# Antibody substitutions against an Azospirillum HTH cro/C1-type domain-containing protein

The target is an HTH cro/C1-type domain-containing protein from Azospirillum.

Target sequence: METPPKTDIAAALNRVLLTRKERLRSKNHWAGLAKIPTTTVLDAFKGSNSTIDTLTKLAEGAGMTLAELLAHGDPDWEVQVKIRNTFRSWTIEDVDGLIRLLERRSGPRDSDAS

Starting antibody Fv, with its heavy and light chains each numbered sequentially: VH: EVQLEQSGAELMKPGASVKISCKATGYTSPKYWIEWIKQRPGHSLEWIGEIFLADGETYYNEKVKGKVTFTADASSNTAYMQLSSLTSEDSAVYYCARGGSDLSYWGQGTTLTVSS VL: DIELTQSPATLSVTPGDSVSLSCRASQSIDDDLHWYQQKSHESPRLLIKYASELFSGIPSRFSGSGSGTDFTLSINSVETEDFGVYFCQQQEGNKLTFGGGTKLDIK

Co-folded model of the target and the binder:
């Protein structure tokens, strides 16, 4: 049986707690910052279904968007989070410029004599 | 290792204001919360509130709203607590502390005595 | 608001005795309960975190147990330096709450 990769909400919450420990002192403290009941947060860490509203409040309490929080639940979360942080302020024009630079450095044209 | 060093004891008259400091030393940045705790003689510990040292974000116990103001100086890793309109009920030892859900680092305490 | 009730208020023992101190929460706090010792004229120091995790540098004669609402701090073979006041503490949201304390006195 093949199981495609899925966003793991409980893992995302643990990873956000770990990576933002300077702001989020504990699960209980995070509940306070998010203005939601502590029991709701503790249940989410245990794998209970969480509403979009709850997850949005948790993301806001951690100083991030819901999309950023959810990225912490993906299999390659460290890479994804690093990419989001590194390129947070980039425009599409900046990205296109980098892509053109990288494409110029690859391929047979760099070594035409070979 | 983190150490929290508090300012010295204060003797104040009713109605005055006082500012108590808590300086963090050791291998630390200003990106953490400082908790403030009050202990009157013969009483338990009472949480006053917290401040995030890097940007000064604060949360106060509702019981002390209007009595206490927190400030911070991130460049010196120092948190401050100001108590206003002092009464004899403010006579206590005040601690700063740091940690997660638990408090693993404590200052030495600052004794405040308010008497006429 | 969650309340923490400690008992007994005072416990008189002879060095070498084993003791248990109780902390009861007014509602379930899972394992988010921490224990502190405060000797006369000193700051509190952390002993046990998360109900049962011994803090670094604390003697192994100290141990903690419990979850939910009932928590116990145990001291196996009390030593003379163990006399003082013991507090339990939990966190709800931003708020920290402490118990009233148990004073451990020499008999």

All structures and binding changes here are computed predictions, not laboratory observations.

## Trial 1: heavy phenylalanine 52 to valine

Q: Would ordering this variant give me a better binder than the starting design?

A: No, it is predicted to be far worse. Heavy Phe52 rests against target Arg23, and with valine the model finds no reliable binding arrangement. The short branched side chain probably cannot replace the ring's broad surface. The starting sequence remains the working design.

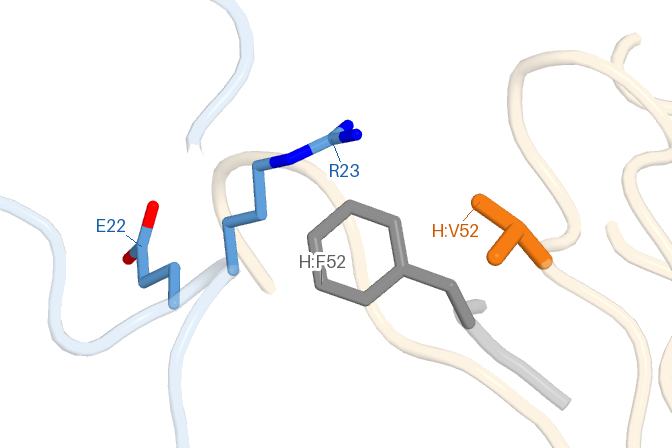
Heavy phenylalanine 52 to valine beside target Glu22 and Arg23, with the old side chain gray, the new one orange and target residues blue. These views use one predicted model apiece and draw its polar contacts as dashes; only those that persist from model to model count as bonds in the text.

## Trial 2: heavy glycine 99 to aspartate and light asparagine 94 to histidine

Q: Would these substitutions disrupt binding?

A: Yes, predicted binding weakens, and both are dropped. Heavy Gly99 only grazes target Arg25, while light Asn94 lies against target His29 and hydrogen-bonds to it. Histidine may spoil that fit, but the variant's placement is uncertain and either substitution could be responsible.

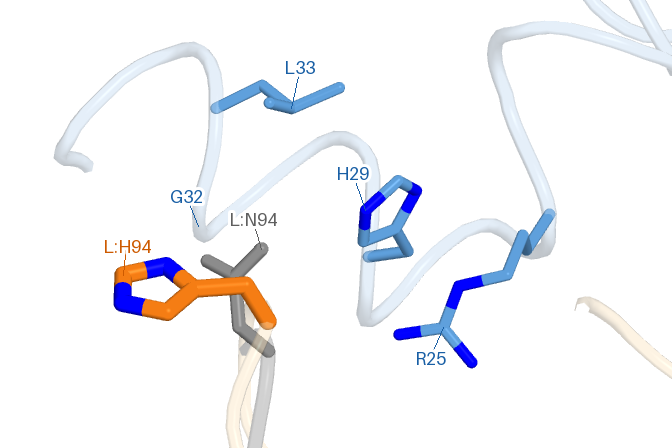
Light asparagine 94 to histidine, with target Arg25, His29, Gly32 and Leu33.

## Trial 3: heavy glycine 100 to leucine

Q: What does leucine here do to the strength of the complex?

A: It greatly weakens the modelled complex, so glycine stays. The backbone of heavy Gly100 hydrogen-bonds to target Arg25, whereas leucine's contacts cannot be assigned with confidence. A bulky hydrophobic group may be a poor match for this charged patch.

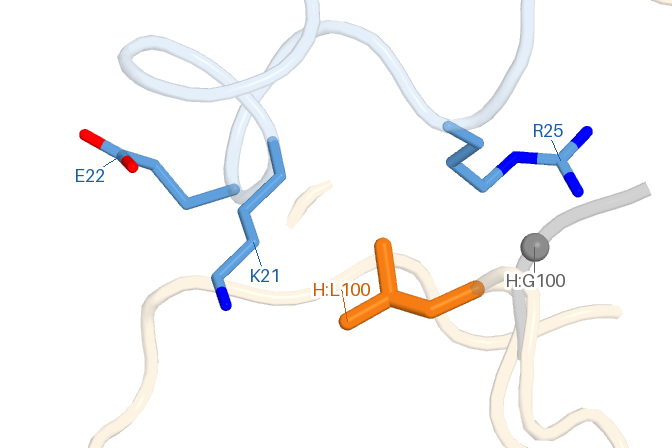
Heavy glycine 100 to leucine, overlaid on the working design's pose near target Lys21, Glu22 and Arg25.

## Trial 4: heavy tryptophan 33 to valine and heavy phenylalanine 52 to tyrosine

Q: How does this pair change binding?

A: It severely erodes predicted binding and is set aside. Heavy Trp33 hydrogen-bonds to the backbone of target Arg23 and touches target Arg23, Arg25, His29 and Leu33; heavy Phe52 also meets target Arg23. No dependable structure emerges for the variant. Valine lacks tryptophan's flat surface and ring NH, a plausible cause, though the tyrosine may contribute.

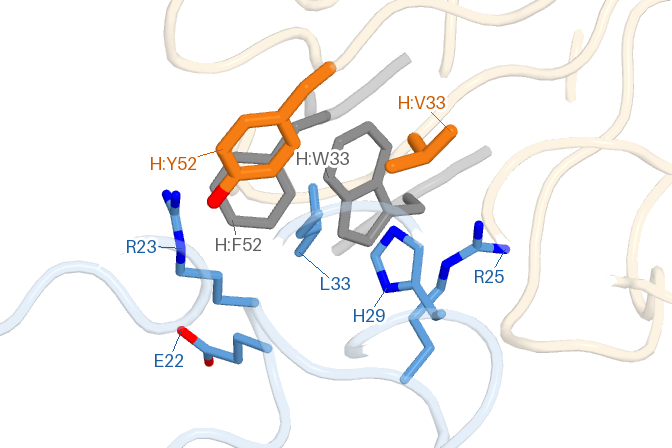
Heavy tryptophan 33 to valine and phenylalanine 52 to tyrosine, near target Arg23, Arg25, His29 and Leu33.

## Trial 5: heavy glutamate 50 to isoleucine

Q: Gain, loss or no change from this substitution?

A: A large predicted loss, so glutamate stays. Heavy Glu50 forms a salt bridge with target Arg25 and a hydrogen bond with target His29. Isoleucine's side chain can make neither, which may explain why the model no longer settles on a clear complex.

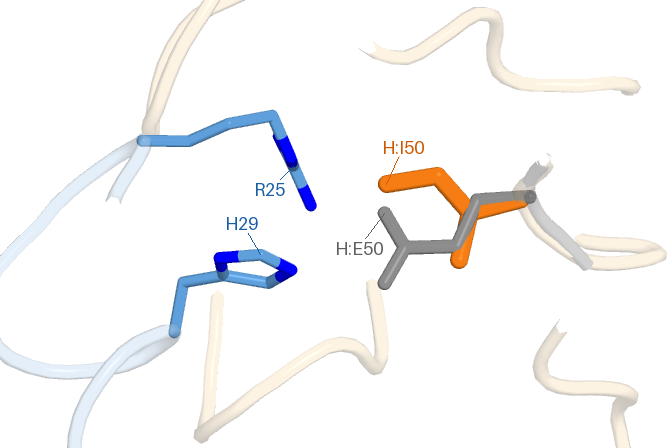
Heavy glutamate 50 to isoleucine, overlaid on the working design's pose beside target Arg25 and His29.

## Trial 6: heavy phenylalanine 52 to tyrosine and heavy serine 101 to arginine

Q: Is this variant a stronger binder than the working design?

A: No, it is computed to be much weaker and is discarded. Heavy Phe52 leans on target Arg23, and heavy Ser101 brushes target Arg25 and Ser26; the new contacts are uncertain. The added arginine may repel target Arg25. However, the tyrosine appears both here and in trial 4, so it could also be at fault.

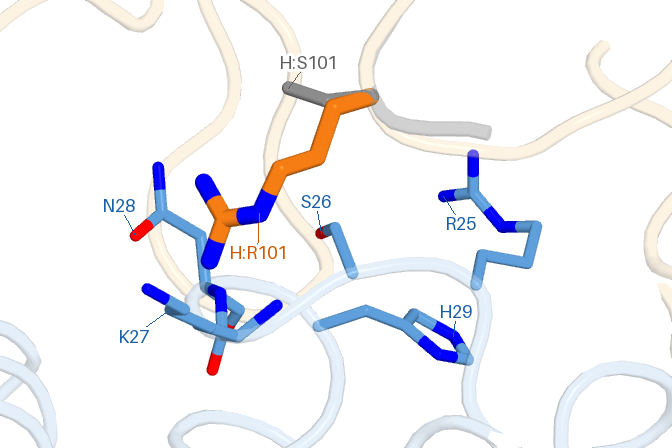
Heavy serine 101 to arginine, overlaid on the working design's pose along target Arg25 through His29.

## Trial 7: light glutamine 91 to arginine and light glycine 93 to valine

Q: Would ordering this pair give me a better binder than I have now?

A: No, a far worse one is expected, and neither substitution is kept. Light Gln91 hydrogen-bonds to target Ser26 and sits against target Asn28 and His29. The backbones of light Gln91 and Gly93 also hydrogen-bond to target Asn28. The variant cannot be placed reliably: arginine may repel target Arg25, or valine may distort the loop.

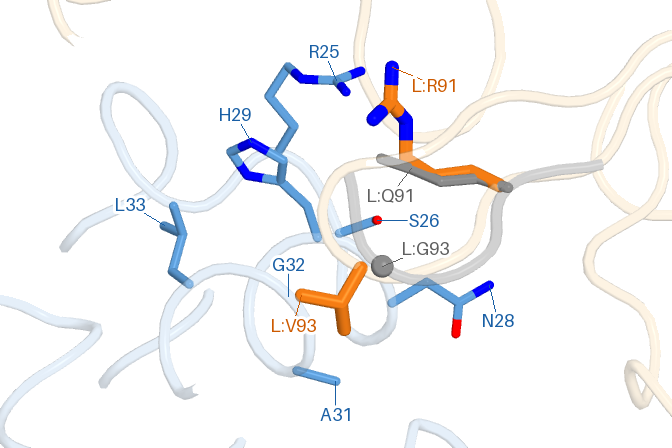
Light glutamine 91 to arginine and glycine 93 to valine, overlaid on the working design's pose near target Arg25, Ser26, Asn28 and His29.

## Trial 8: heavy glutamate 57 to phenylalanine

Q: Would phenylalanine here disrupt binding?

A: No, it enhances predicted binding and enters the working design. Heavy Glu57 forms a salt bridge with target Arg23, whereas phenylalanine packs against target Arg23, Leu33 and Gly61. Heavy Asp55 takes over the bridge, so the design probably gains nonpolar contact while keeping that arginine paired.

Elsewhere, heavy Tyr59 now meets target Lys35, and light Gln91 hydrogen-bonds to target Arg25. That arginine loses its packing with heavy Trp33 and its salt bridge with heavy Glu35, and heavy Glu50 loses its hydrogen bond to target His29.

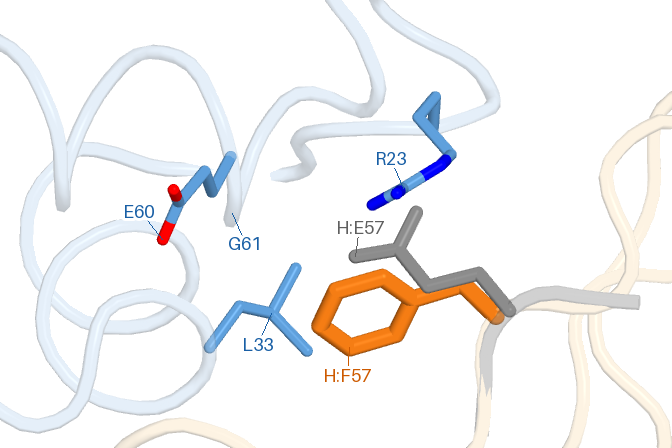
Heavy glutamate 57 to phenylalanine, with the old binder overlaid on the new pose near target Arg23, Leu33, Glu60 and Gly61.

## Trial 9: heavy aspartate 55 to lysine and heavy glycine 99 to serine

Q: What do these substitutions do to the strength of the complex?

A: They sharply weaken it in the model and are dropped. Heavy Asp55 pairs with target Arg23, while heavy Gly99 hardly reaches target Arg25. Replacing a salt bridge with like charges is the likelier cause, but the variant's geometry is unresolved and the serine is not tested alone.

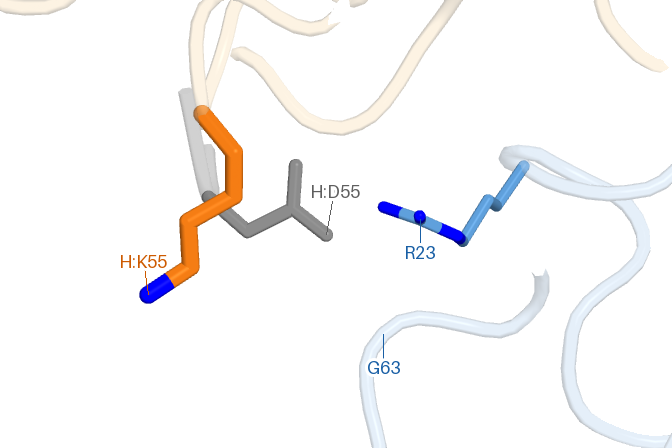
Heavy aspartate 55 to lysine, with target Arg23 and Gly63.

## Trial 10: heavy aspartate 55 to glutamate

Q: Briefly, how does the longer acidic side chain change binding?

A: It erodes predicted binding, so aspartate stays. Glutamate keeps the salt bridge to target Arg23 and adds another to target Arg20, but heavy Phe57 loses contact with target Gly61. The extra length may disturb neighboring packing that is worth more than the added bridge.

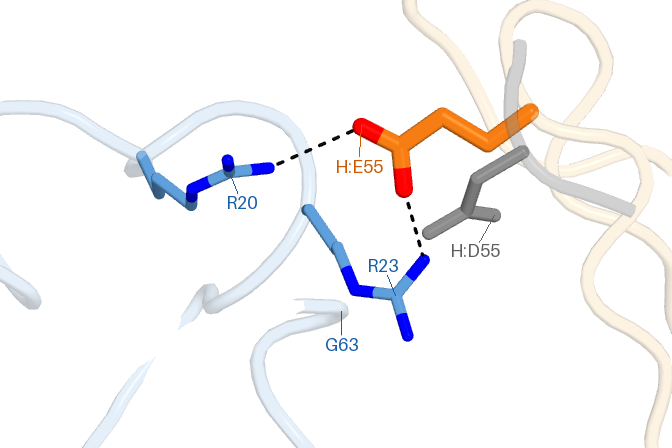
Heavy aspartate 55 to glutamate, with target Arg20, Arg23 and Gly63.

## Trial 11: heavy phenylalanine 52 to lysine and heavy phenylalanine 57 to isoleucine

Q: Gain, loss or no change from this pair?

A: A large computed loss, so both rings stay. Heavy Phe52 covers target Glu22 and Arg23, and heavy Phe57 covers target Arg23, Leu33 and Gly61. The variant yields no trustworthy arrangement. Removing the rings around target Arg23 and putting a positive charge nearby could each hurt.

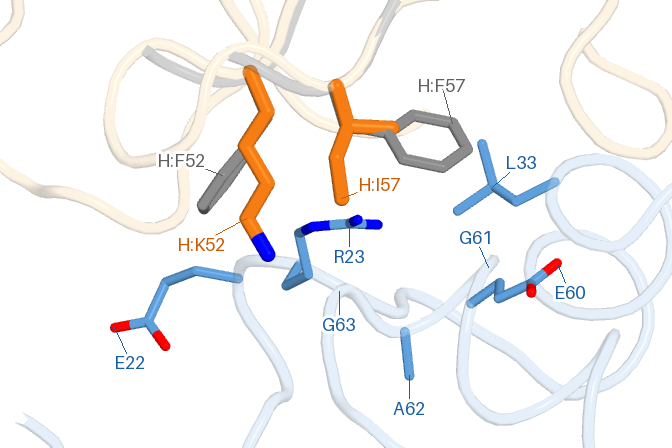
Heavy phenylalanine 52 to lysine and phenylalanine 57 to isoleucine, overlaid on the working design's pose near target Glu22, Arg23, Leu33 and Gly61.

## Trial 12: heavy serine 101 to tryptophan

Q: Is the tryptophan variant a stronger binder than the working design?

A: No, it is predicted to be far weaker, so serine stays. Heavy Ser101 skims target Arg25, whereas tryptophan packs against it and hydrogen-bonds to its backbone. Heavy Glu50 regains its hydrogen bond to target His29, while light Gly93 loses its backbone hydrogen bond to target Asn28. These contacts do not explain so large a drop.

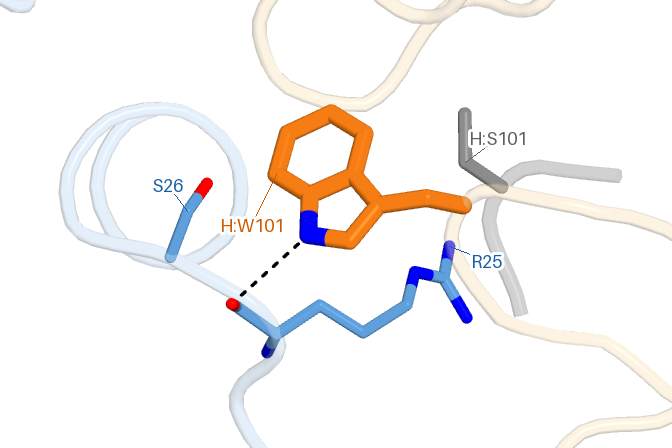
Heavy serine 101 to tryptophan, with target Arg25 and Ser26.

## Trial 13: heavy phenylalanine 52 to leucine and heavy phenylalanine 57 to tyrosine

Q: Would ordering this variant give me a better binder?

A: No, the prediction is a much worse binder, and it is set aside. The original rings together contact target Glu22, Arg23, Leu33 and Gly61; where their replacements sit is unclear. Leucine gives up a flat face and tyrosine adds a hydroxyl, either of which might upset the fit.

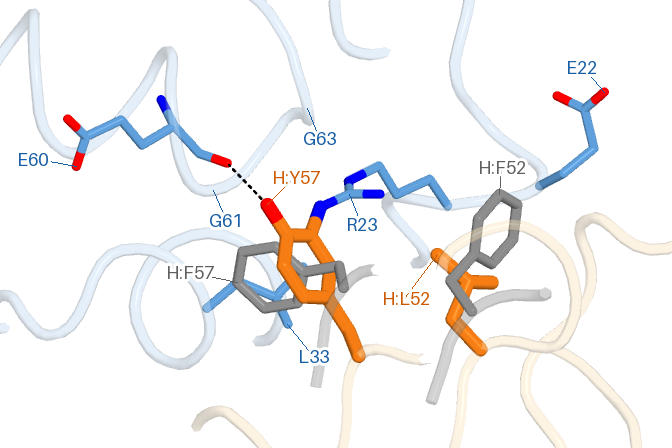
Heavy phenylalanine 52 to leucine and phenylalanine 57 to tyrosine, near target Glu22, Arg23, Leu33 and Gly61.

## Trial 14: heavy phenylalanine 57 to tryptophan

Q: Would the larger ring disrupt binding?

A: Yes, modelled binding is badly disrupted, so phenylalanine stays. Heavy Phe57 fits against target Arg23, Leu33 and Gly61, but tryptophan gives no convincing complex. Its fused rings may be too large or awkwardly shaped for that space.

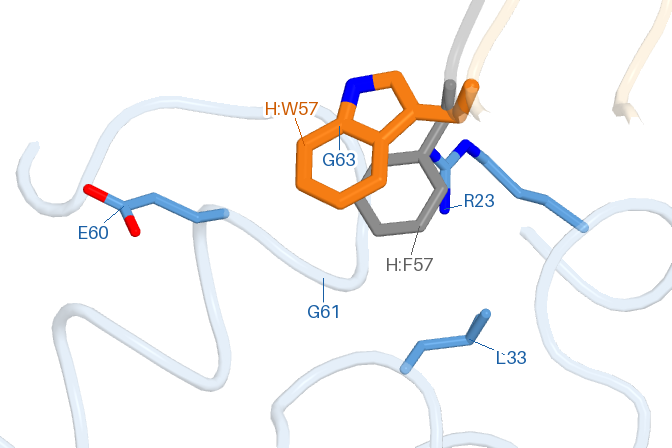
Heavy phenylalanine 57 to tryptophan, near target Arg23, Leu33, Glu60 and Gly61.

## Trial 15: heavy glycine 100 to aspartate and light glutamate 92 to aspartate

Q: What does this pair do to the strength of the complex?

A: It strengthens the predicted complex, and both substitutions join the working design. Heavy Gly100 by now only grazes target Arg25, whereas aspartate packs against it and makes a backbone hydrogen bond to it. Light Glu92 hydrogen-bonds to target Asn28, which the shorter aspartate scarcely reaches. Negative charge near target Arg25 may explain the contrast with leucine in trial 3, but neither substitution can be credited alone.

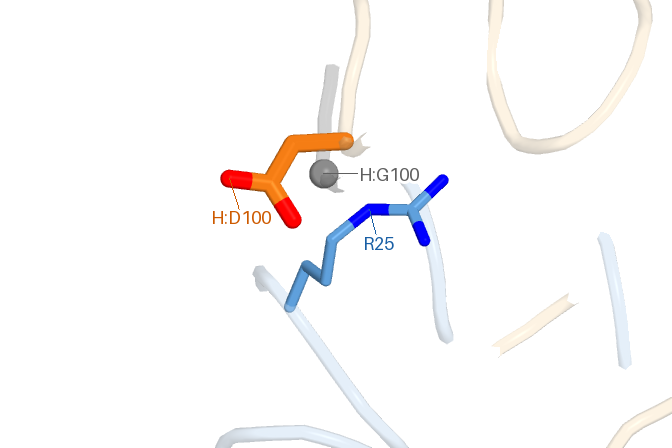
Heavy glycine 100 to aspartate, with target Arg25.

## Trial 16: light glutamine 91 to glutamate

Q: In short, how does this substitution change binding?

A: It boosts predicted binding and is carried forward. The hydrogen bond from light Gln91 to target Arg25 becomes a salt bridge. Glutamate has nearly the same shape as glutamine, so it probably adds attraction without crowding. Heavy Tyr59 also gains contact with target Leu33, while heavy Asp100 loses its backbone hydrogen bond to target Arg25.

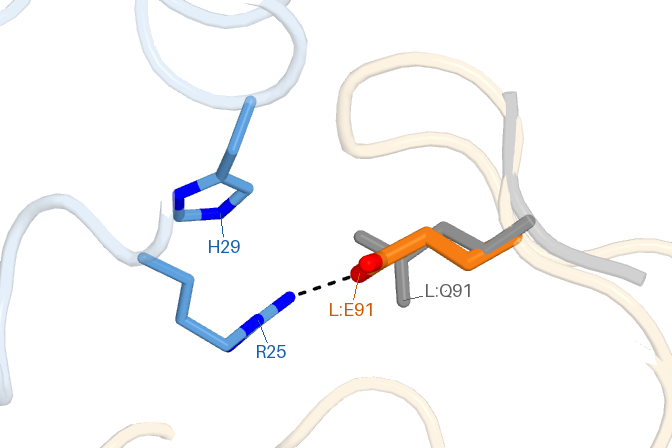
Light glutamine 91 to glutamate, with target Arg25 and His29.

## Trial 17: heavy tryptophan 33 to glutamine

Q: Gain, loss or no change from glutamine here?

A: A large predicted loss, so tryptophan stays. Heavy Trp33 hydrogen-bonds to the backbone of target Arg23 and lies against target Arg23, His29 and Leu33. Glutamine merely brushes target Glu22 and Arg25. Heavy Phe52 trades contact with target Glu22 for target Leu33, which heavy Tyr59 no longer reaches. The tryptophan appears both to grip the target and to organize the neighboring rings.

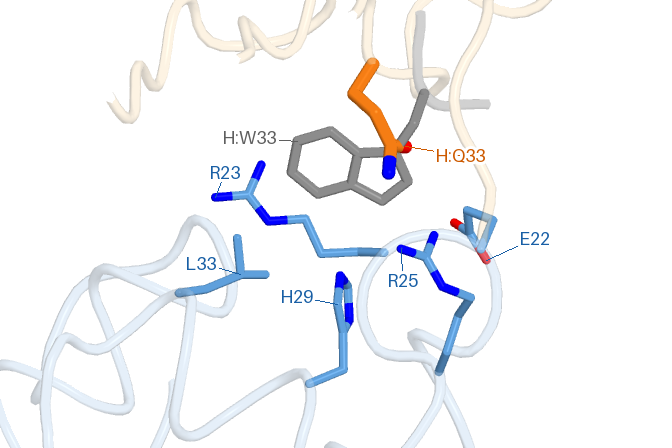
Heavy tryptophan 33 to glutamine, with target Glu22, Arg23, Arg25, His29 and Leu33.

## The resulting design

The best design comes from trial 16 and combines heavy glutamate 57 to phenylalanine, heavy glycine 100 to aspartate, light glutamine 91 to glutamate and light glutamate 92 to aspartate. It is predicted to bind far better than the start, and its interface is modelled with confidence.

Final sequence: VH: EVQLEQSGAELMKPGASVKISCKATGYTSPKYWIEWIKQRPGHSLEWIGEIFLADGFTYYNEKVKGKVTFTADASSNTAYMQLSSLTSEDSAVYYCARGDSDLSYWGQGTTLTVSS VL: DIELTQSPATLSVTPGDSVSLSCRASQSIDDDLHWYQQKSHESPRLLIKYASELFSGIPSRFSGSGSGTDFTLSINSVETEDFGVYFCQQEDGNKLTFGGGTKLDIK

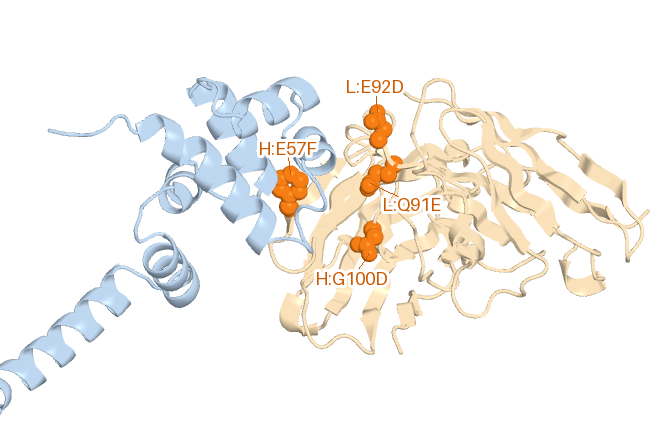
The whole final complex, with the target pale blue, the binder pale orange and side chains that differ from the start as orange spheres.

## What this target wants from a binder

The predictions favor an aromatic cluster around target Arg23 and Leu33: tryptophan at heavy 33 and phenylalanine at heavy 52 and 57. Around it, heavy Lys31 meets target Glu22, heavy Tyr59 meets target Leu33 and Lys35, and light Asn94 meets target Gly32 and Leu33.

They also favor well-placed acids for the target's arginines. Aspartate at heavy 55 suits target Arg23 better than glutamate does, and glutamate at light 91 pairs with target Arg25. Heavy Asp100 rests against target Arg25 too, though its benefit is seen only alongside light Asp92. Heavy Glu50 appears important in the starting design, although it is not among the final contacts.

The predictions argue against valine at heavy 52, glutamine at heavy 33, tryptophan at heavy 57, and bulky hydrophobic residues at heavy 50, 100 or 101. Every variant adding lysine or arginine also fares far worse, although each carries a second substitution. In these models, extra contacts alone do not guarantee a gain, and shape appears to matter alongside charge.